The target is a two-component regulator propeller domain-containing protein from Bacteroides, possibly a single domain of it. The site spans strands and loops from its N-terminus to Trp56, mixing hydrophobic, polar and charged residues.

Target sequence: MNYYSITTFEGLPSNTVSAIKKDASGFIWFGTKVGLCRFDGCEVKTYPLLSEDDIWSIEELDNDTLLLGTVSGLKYFSRKANSTVKLDIPSTIVKSIRKTAESQFLVGTEAGLYLVVP

Starting 91-residue minibinder: DELKKERKEIIAGILAILYYLKQQELPDLLEGYAEGLEILDENTAEFRFGDISVIARRDPEDGRVYLLSATGPNISIESSPSERFKSSYDQ

Predicted complex (target, then binder):
């Protein structure tokens, strides 16, 4: 019998998942207490630039960009560039994102609810 | 090898049960992992498939989902809801 910790098993960085989103290409994205992961049906890919973020929500903005609600703010994540940009909203923990129209989102933070139009 | 195949099946099963607990559905690529679904309590479920069992829970306070255990013929994973999620430094 081989014993493993979940955090060292096949690339999962945490046993706890706060957000899950299937993107338009069929990849499954997982927001964890210690970063973002993607599953393609075979392998888990982790994203080290986000490894210190607790990711509470994931929304798909377009074919390249995910919108991430994190404890360090609201962020764009470019899948092609593998890079993030923090959006300038009042500095707060962002726990929810809901798409309300094409390119329009309600963002729930500890400081209140914000309408974001990228 | 056979151990590598078992690891891949287990990780897919883990992700499937976490997805199921969070979304109350499964996407096509994870559909087969719920063949032996058992609801253990209001927030806890088990998927059994082949010789593999995965058990996970949804936290009723904040809605986060987490693995409790995963076991195959050659592999065992145990986890705790209060387990630290950052690696300890310093050995």
């Amino acid at each position: 019998m081989n014993y493993y910790s979940i955090t060292t098993f096949e690339g999962l960085p945490s046993n706890t998942v706060s957000a899950i989103k299937k993107d338009a290409s069929g990849f499954i994205w997982f927001g964890t207490k210690v970063g973002l992961c993607r599953f393609d049906g075979c392998e888990v890919k982790t994203y080290p630039l986000l490894s210190e973020d607790d990711i509470w929500s994931i929304e798909e903005l377009d074919n390249d960009t995910l919108l991430l609600g994190t404890v360090s703010g609201l962020k764009y994540f470019s899948r092609k560039a593998n890079s993030t940009v923090k959006l300038d909203i009042p500095s707060t923990i962002v726990k929810s994102i809901r798409k309300t129209a094409e390119s329009q989102f309600l963002v729930g933070t500890e400081a209140g609810l914000y309408l974001v139009v990228p | 090898d056979e151990l590598k195949k078992e690891r891949k099946e287990i990780i897919a099963g883990i992700l499937a049960i976490l997805y199921y607990l969070k979304q109350q559905e499964l996407p096509d690529l994870l559909e087969g992992y719920a063949e032996g679904l058992e609801i253990l309590d209001e927030n806890t479920a088990e998927f059994r498939f082949g010789d593999i069992s995965v058990i996970a829970r949804r936290d009723p306070e904040d809605g986060r989902v987490y693995l409790l255990s995963a076991t195959g013929p050659n592999i065992s994973i145990e986890s705790s809801p209060s387990e630290r999620f950052k690696s300890s430094y310093d050995q």

All structures and outcomes here come from a structural model and have not been verified by experiment. Each mutant is compared with the parent, the best design up to that point. Mutated residues belong to the binder, and the partners they touch belong to the target.

Binder Arg7, in helix 1, hydrogen-bonds to Tyr4, touches Phe9 and forms a salt bridge with Glu10. Loop residue Asn74 and strand 5 residue Ser76 make backbone hydrogen bonds with the target's N-terminus. With R7K, N74D and S76N, would the modelled complex be more or less stable?

Prediction: Less stable. The binder shifts, the N-terminal bonds disappear, and Lys7 touches Glu10 without the salt bridge. Either loss could contribute.

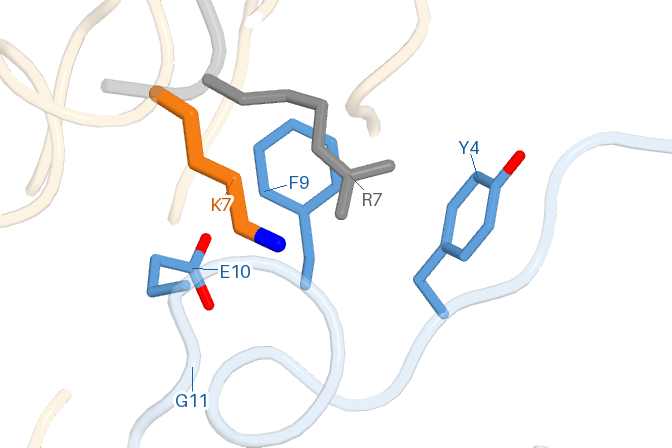
R7K beside target Tyr4, Phe9 and Glu10, with the old side chain gray, the new one orange and target residues blue. Each close-up shows one of several predicted models, with close polar atoms joined by dashes; a bond that most other predictions lack is treated as absent in the text.

Binder Leu29, in a loop, rests against Ile28 and Phe39. Does L29S, paired with R7K in the helix, reduce predicted affinity?

Prediction: Yes, affinity seems to decrease. Lys7 keeps the salt bridge this time but not the bond to Tyr4, and Ser29 has no lasting partner. Serine is probably a poor match for this hydrophobic patch.

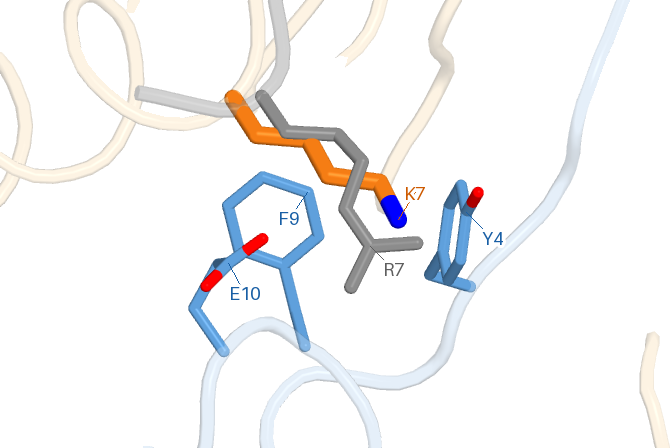
R7K beside target Tyr4, Phe9 and Glu10.

Binder Gln23, in helix 1, hydrogen-bonds to the backbone of Ile20, while Ser87 in strand 6 has no stable contact. What is the computed binding outcome of Q23F with S87T?

Prediction: Improved binding, and this mutant becomes the parent. Phe23 lies against Ile20, and Thr87 reaches Phe9. Binder Phe85 also settles onto Phe9, Leu12 and Ser14. Added nonpolar contact may outweigh the lost hydrogen bond, though neither mutation is tested alone.

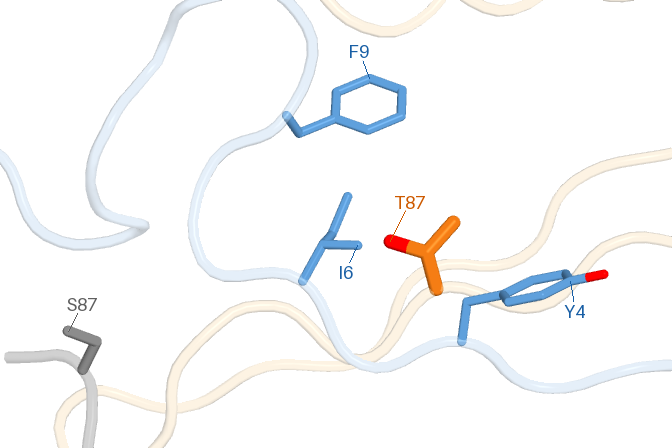
S87T near target Tyr4, Ile6 and Phe9, with the old binder laid onto the new pose.

Binder Leu30, in the loop, touches Ile28 and Phe39, and Ser76 is now out of contact. Phe85, in strand 6, bonds to Ile6 through its backbone and nestles among Thr8, Phe9, Leu12, Ser14 and Asn15. Is modelled binding tighter, looser or the same with L30A, S76D and F85I?

Prediction: Much looser. The model cannot place the binder reliably, so its contacts are unknown. Shrinking two hydrophobic side chains at the interface is a plausible cause.

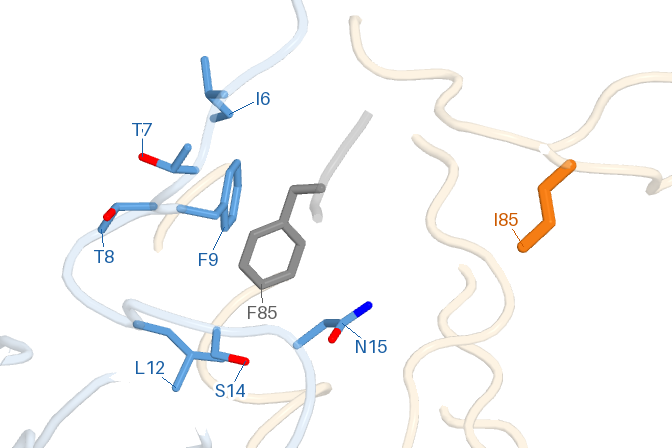
F85I near target Thr8, Phe9, Leu12 and Ser14, with the mutant laid onto the parent's pose.

Binder Ala12, in helix 1, only grazes Phe39, which Leu30 also touches. Would A12M and L30N make the predicted complex more or less stable?

Prediction: Far less stable, with no trustworthy pose. Asparagine would put a polar amide against hydrophobic Ile28 and Phe39, and methionine might crowd the same area.

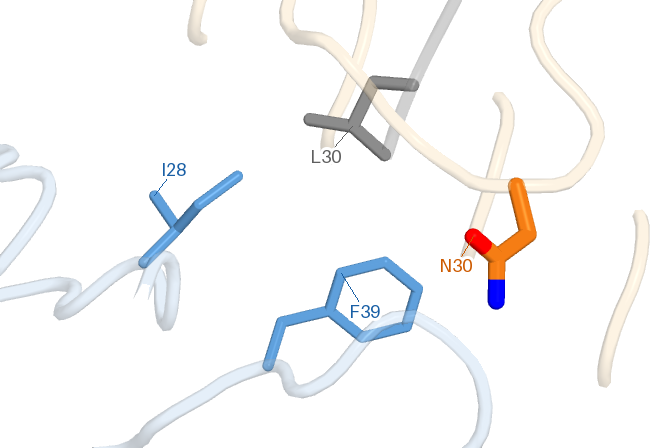
L30N near target Ile28 and Phe39, with the mutant laid onto the parent's pose.

Binder Val65, in strand 4, meets Val17 through both side chain and backbone, and Arg84 in strand 6 touches Thr7. Do V65I and R84K reduce expected affinity?

Prediction: Yes, it seems to fall sharply. Ile65 keeps only the backbone hydrogen bond, Lys84 loses contact, and the displaced helix gives up some of its hold on Phe9. Position 65 may have little room to spare.

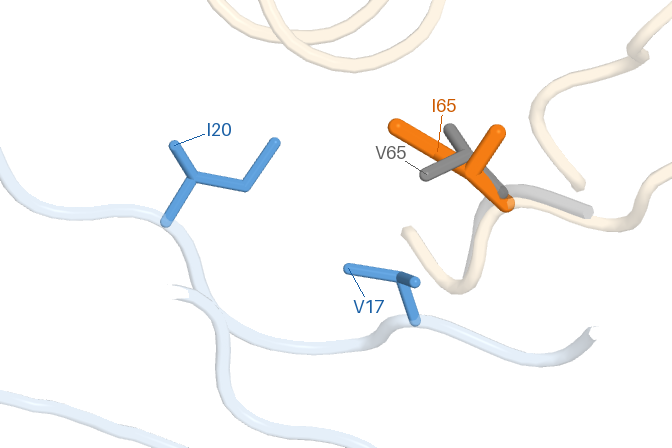
V65I beside target Val17 and Ile20.

Binder Lys22, in helix 1, hydrogen-bonds to the backbone of Ser18 and touches Ile20, while Phe85 and Thr87 both contact Phe9. Characterise the predicted binding outcome of K22N, F85L and T87S.

Prediction: Severely impaired binding. The binder moves, Asn22 hardly reaches Ile20, and Leu85 and Ser87 disengage. Each new side chain is smaller, and together they probably leave too little contact.

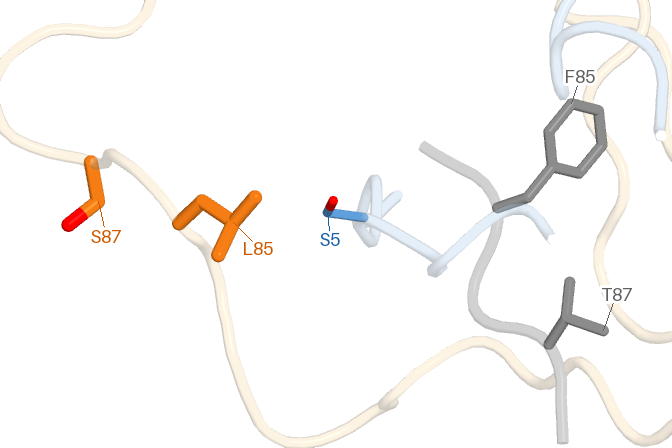
F85L and T87S with target Ser5, the old binder laid onto the new pose.

Binder Ile11, in helix 1, contacts Phe9, Glu10 and Leu12, and Leu30 contacts Ile28 and Phe39. Glu83, in strand 6, bonds to Asn15 through its backbone. Give a verdict on I11V, L30F and E83S: tighter, looser or the same computed binding?

Prediction: Tighter, so this mutant is the new parent. Val11 keeps the old partners and adds Val44, while Phe30 sets a larger, aromatic surface against Ile28 and Phe39. Ser83 hydrogen-bonds to Lys33 and, through its backbone, to Ser14 and Asn15. A small residue may let the strand sit closer, but the credit cannot be divided.

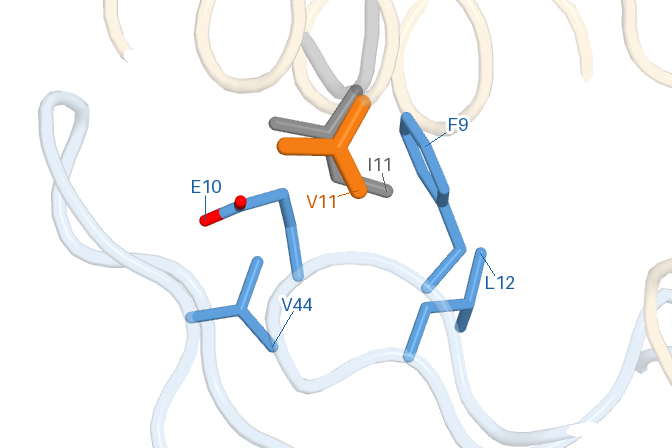
I11V among target Phe9, Glu10, Leu12 and Val44.

Binder Val65 still pairs with Val17, while Arg84 now hydrogen-bonds to Pro13 and Asn15 and touches Val34. If V65Y and R84W went in, would the modelled complex be more or less stable?

Prediction: Much less stable. Tyr65 keeps Val17 and reaches Ile20, but Trp84 makes no lasting contact, and binder Lys22 loses its bond to Ser18. Tryptophan probably cannot replace arginine's polar interactions, and tyrosine may disturb its neighbours.

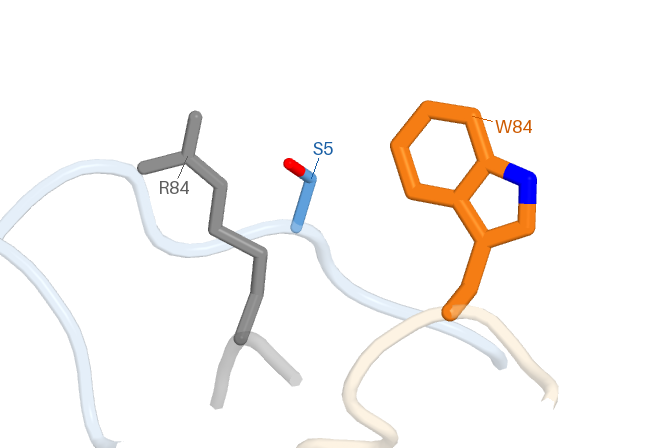
R84W with target Ser5, the old binder laid onto the new pose.

Binder Leu29 now spans Ile28, Phe39 and Gly41, and Leu67 in strand 4 pairs its backbone with Asn15. Do L29V and L67Q lower predicted affinity?

Prediction: Yes, it appears to drop greatly. Gln67 adds contact with Asn15, but Val29 reaches only Ile28, and the shifted helix leaves target Leu12. Valine may be too short to cover the patch.

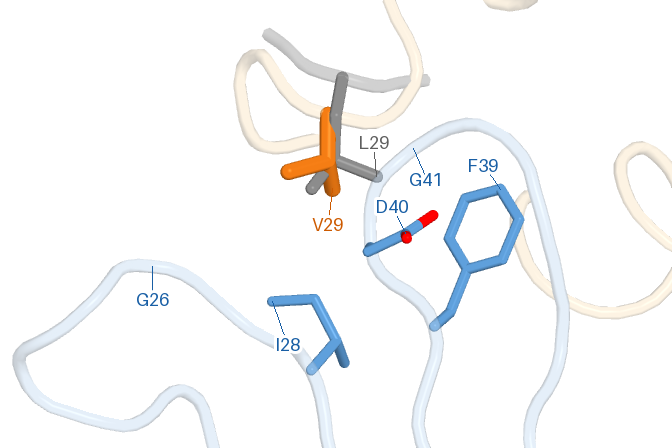
L29V near target Ile28, Phe39 and Gly41.

Binder Tyr66, in strand 4, leans on Thr16, and Phe85 occupies the hollow lined by Thr8, Phe9, Leu12, Ser14 and Asn15. How would you characterise modelled binding with Y66N and F85M?

Prediction: Strongly impaired. Asn66 hydrogen-bonds to Thr16, but Met85 retains only Ser14, and the binder slips. Flexible methionine probably fills the hollow less well than a flat ring.

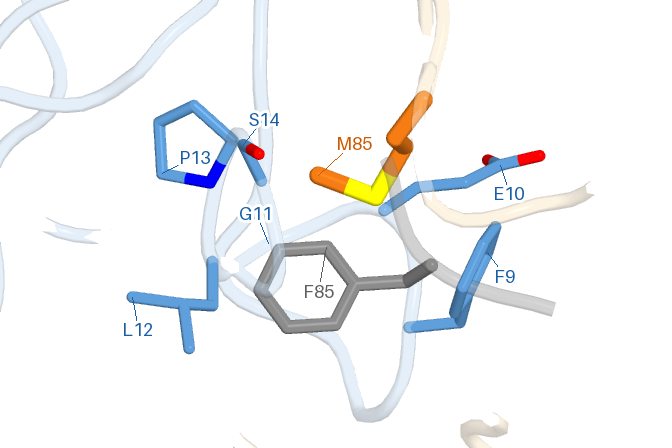
F85M near target Phe9, Leu12 and Ser14, with the old binder laid onto the new pose.

In strand 6, binder Ser83 bonds to Ser14, Asn15 and Lys33, and Lys86 touches Tyr4. Is expected binding tighter, looser or the same with S83A and K86I?

Prediction: About the same, and the parent is kept. Ala83 preserves the backbone bonds and touches Lys33 without hydrogen-bonding to it. Ile86 only brushes the target, while binder Tyr89 gains a backbone bond to Tyr3. Small size may matter more at position 83 than the hydroxyl.

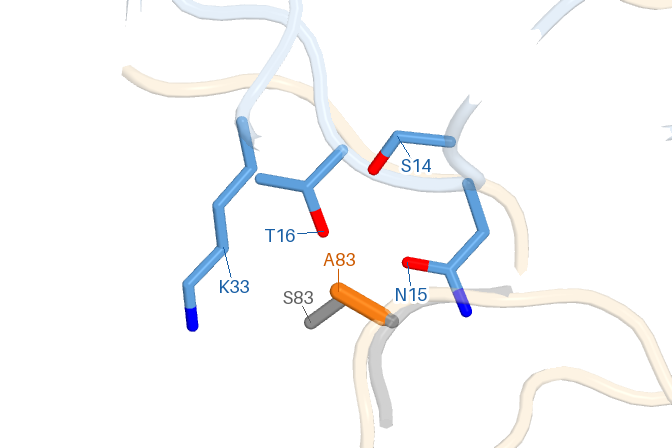
S83A beside target Ser14, Asn15 and Lys33.

Binder Leu18, in helix 1, touches Val17, and Leu29 covers Ile28, Phe39 and Gly41. Would L18A and L29S leave the computed complex more or less stable?

Prediction: Far less stable. Ala18 still meets Val17, but Ser29 holds only Phe39 and the binder repositions. The lost hydrophobic bulk is a likely cause, in line with the earlier mutations at position 29.

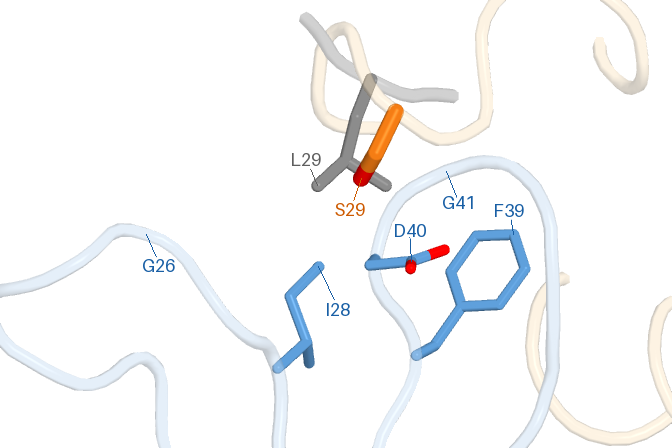
L29S near target Ile28, Phe39 and Gly41.

Binder Ile14, in helix 1, skims Phe9 and Leu12, and Ile77 in strand 5 touches Phe9. Arg64, in strand 4, lies along Thr16, Ser18 and Trp56, close to the like-charged Lys33. Do I14F, R64E and I77T reduce predicted affinity?

Prediction: Yes, it seems to fall steeply, and no reliable pose emerges. Glutamate might be expected to suit Lys33, but any such benefit could be outweighed by losing arginine's long chain or disturbing the packing around Phe9.

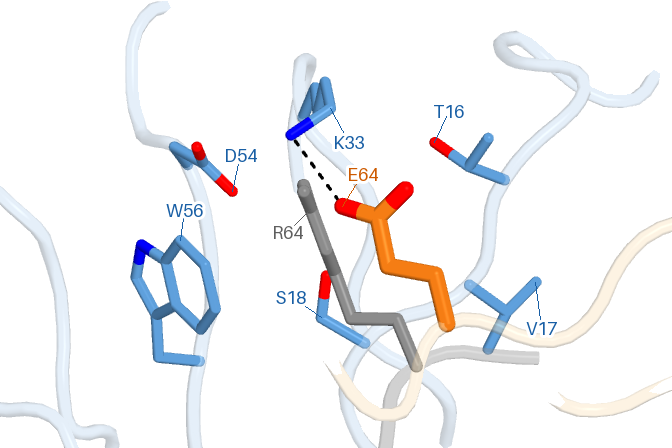
R64E near target Thr16, Ser18, Lys33 and Trp56.

Binder Arg7 forms its salt bridge with Glu10, Phe30 rests on Ile28 and Phe39, and Ser80 in strand 5 grazes Asn15. Characterise the modelled outcome of R7E, F30L and S80N.

Prediction: Greatly impaired binding. Leu30 and Asn80 keep the same partners, but Glu7 puts a negative charge beside Glu10, and the shifted helix loses target Leu12. Repulsion is a likely contributor, especially as leucine served at position 30 in earlier parents.

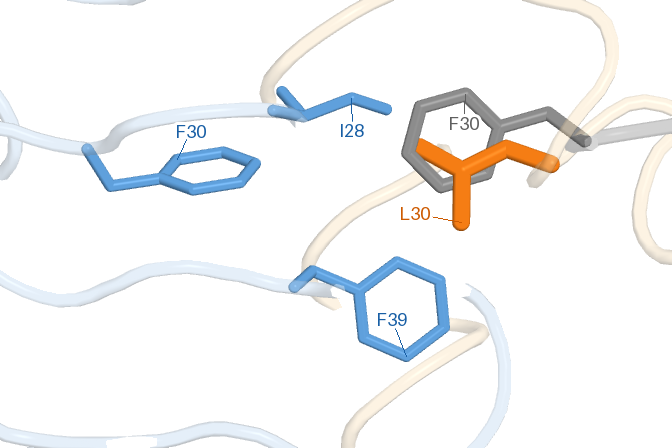
F30L near target Ile28, Phe30 and Phe39.

Along strand 6, binder Ser83 bonds to Ser14, Asn15 and Lys33, Phe85 fills its hollow, and Tyr89 touches Tyr3. Give a verdict on S83Y, F85Y and Y89F: tighter, looser or the same predicted binding?

Prediction: Much looser. The pose changes and all three positions lose their hold. Tyrosine may be too bulky at position 83, and even an added hydroxyl may fit poorly at 85.

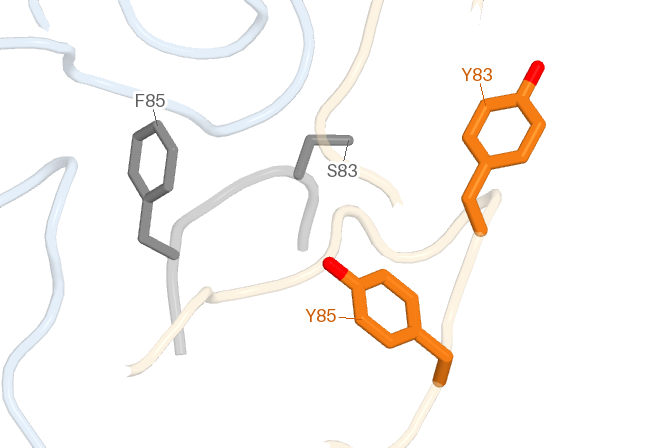
F85Y and S83Y, with the old binder laid onto the new pose and no target residue near enough to draw.

Binder Val11 sits among Phe9, Glu10, Leu12 and Val44, and Arg64 lies along Thr16, Ser18 and Trp56. With V11Y and R64D, would the modelled complex be more or less stable?

Prediction: Far less stable. Tyr11 loses Phe9 and Val44 as the binder moves, and Asp64 hydrogen-bonds to Ser18 but misses Trp56. The ring is probably too large for its niche, and aspartate too short.

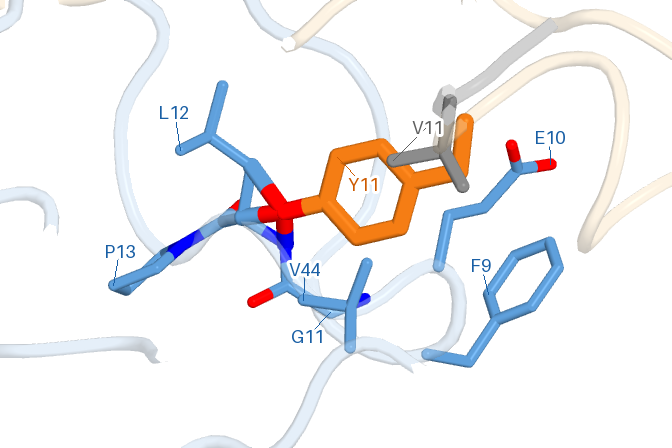
V11Y near target Phe9, Glu10, Leu12 and Val44.

Binder Arg7 pairs with Glu10, loop residue Ser82 brushes Ile6, and Ser83 bonds to Ser14, Asn15 and Lys33. Do R7E, S82T and S83K reduce expected affinity?

Prediction: Yes, apparently by a wide margin. In a shifted pose, Glu7 keeps only Phe9, and Thr82 and Lys83 are out of contact. Besides the lost salt bridge, a long, positive side chain probably fits badly beside Lys33.

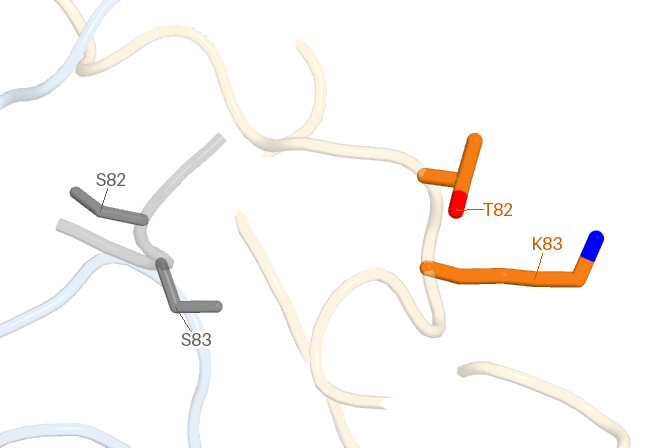
S83K and S82T, with the old binder laid onto the new pose and no target residue near enough to draw.

Binder Pro27, in a loop, touches Ile28, Arg64 extends to Trp56, and Ser79 in strand 5 skims Asn15. What is the computed binding outcome of P27D, R64W and S79E?

Prediction: Severely impaired binding. Asp27 gains a salt bridge with target Lys22, but Trp64 holds only Thr16, Glu79 has no partner, and the binder shifts. The new charge pair seems unable to repay the lost packing.

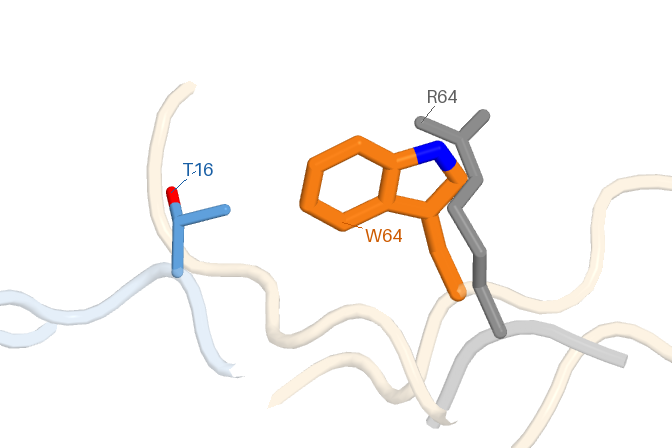
R64W beside target Thr16, with the old binder laid onto the new pose.

The best design carries I11V, Q23F, L30F, E83S and S87T. It is predicted to bind far better than the starting design, with a confidently modelled interface.

Final sequence: DELKKERKEIVAGILAILYYLKFQELPDLFEGYAEGLEILDENTAEFRFGDISVIARRDPEDGRVYLLSATGPNISIESSPSSRFKTSYDQ

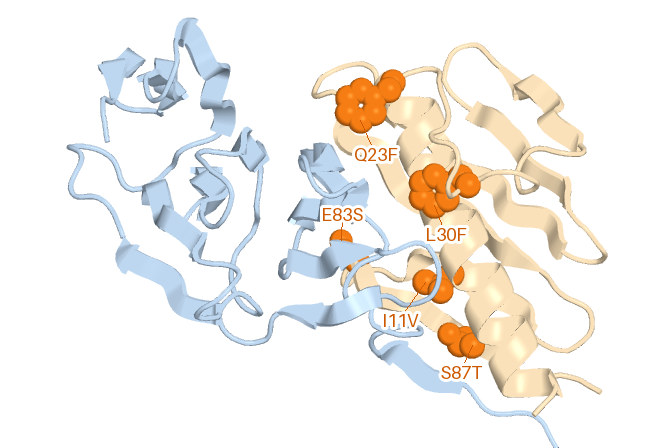
The final complex, with the target pale blue, the binder pale orange and side chains that differ from the start as orange spheres.

Because every mutant combines mutations, preferences at single positions are inferences. The predictions favor hydrophobic cover for the target's Phe9, Leu12, Ile20, Ile28 and Phe39. On the binder, that means a compact branched residue at 11, leucine at 15 and 29, aromatic rings at 19, 23 and 30, and threonine at 87. Position 85 appears to need phenylalanine, since every mutant replacing it fares far worse.

They also favor backbone pairing with the target's Val17 and Asn15, supplied by binder Val65, Leu67 and a small residue, serine or alanine, at 83. Long basic side chains suit several binder positions: Arg7 opposite Glu10, Lys22 reaching Ser18, Arg64 along Trp56 and Arg84 beside Pro13.

The predictions disfavor acidic residues at binder positions 7 and 64, small or polar ones at 29 and 30, and bulky ones at 11, 65 and 83. A new hydrogen bond or salt bridge is unlikely to compensate for a displaced binder and lost hydrophobic packing.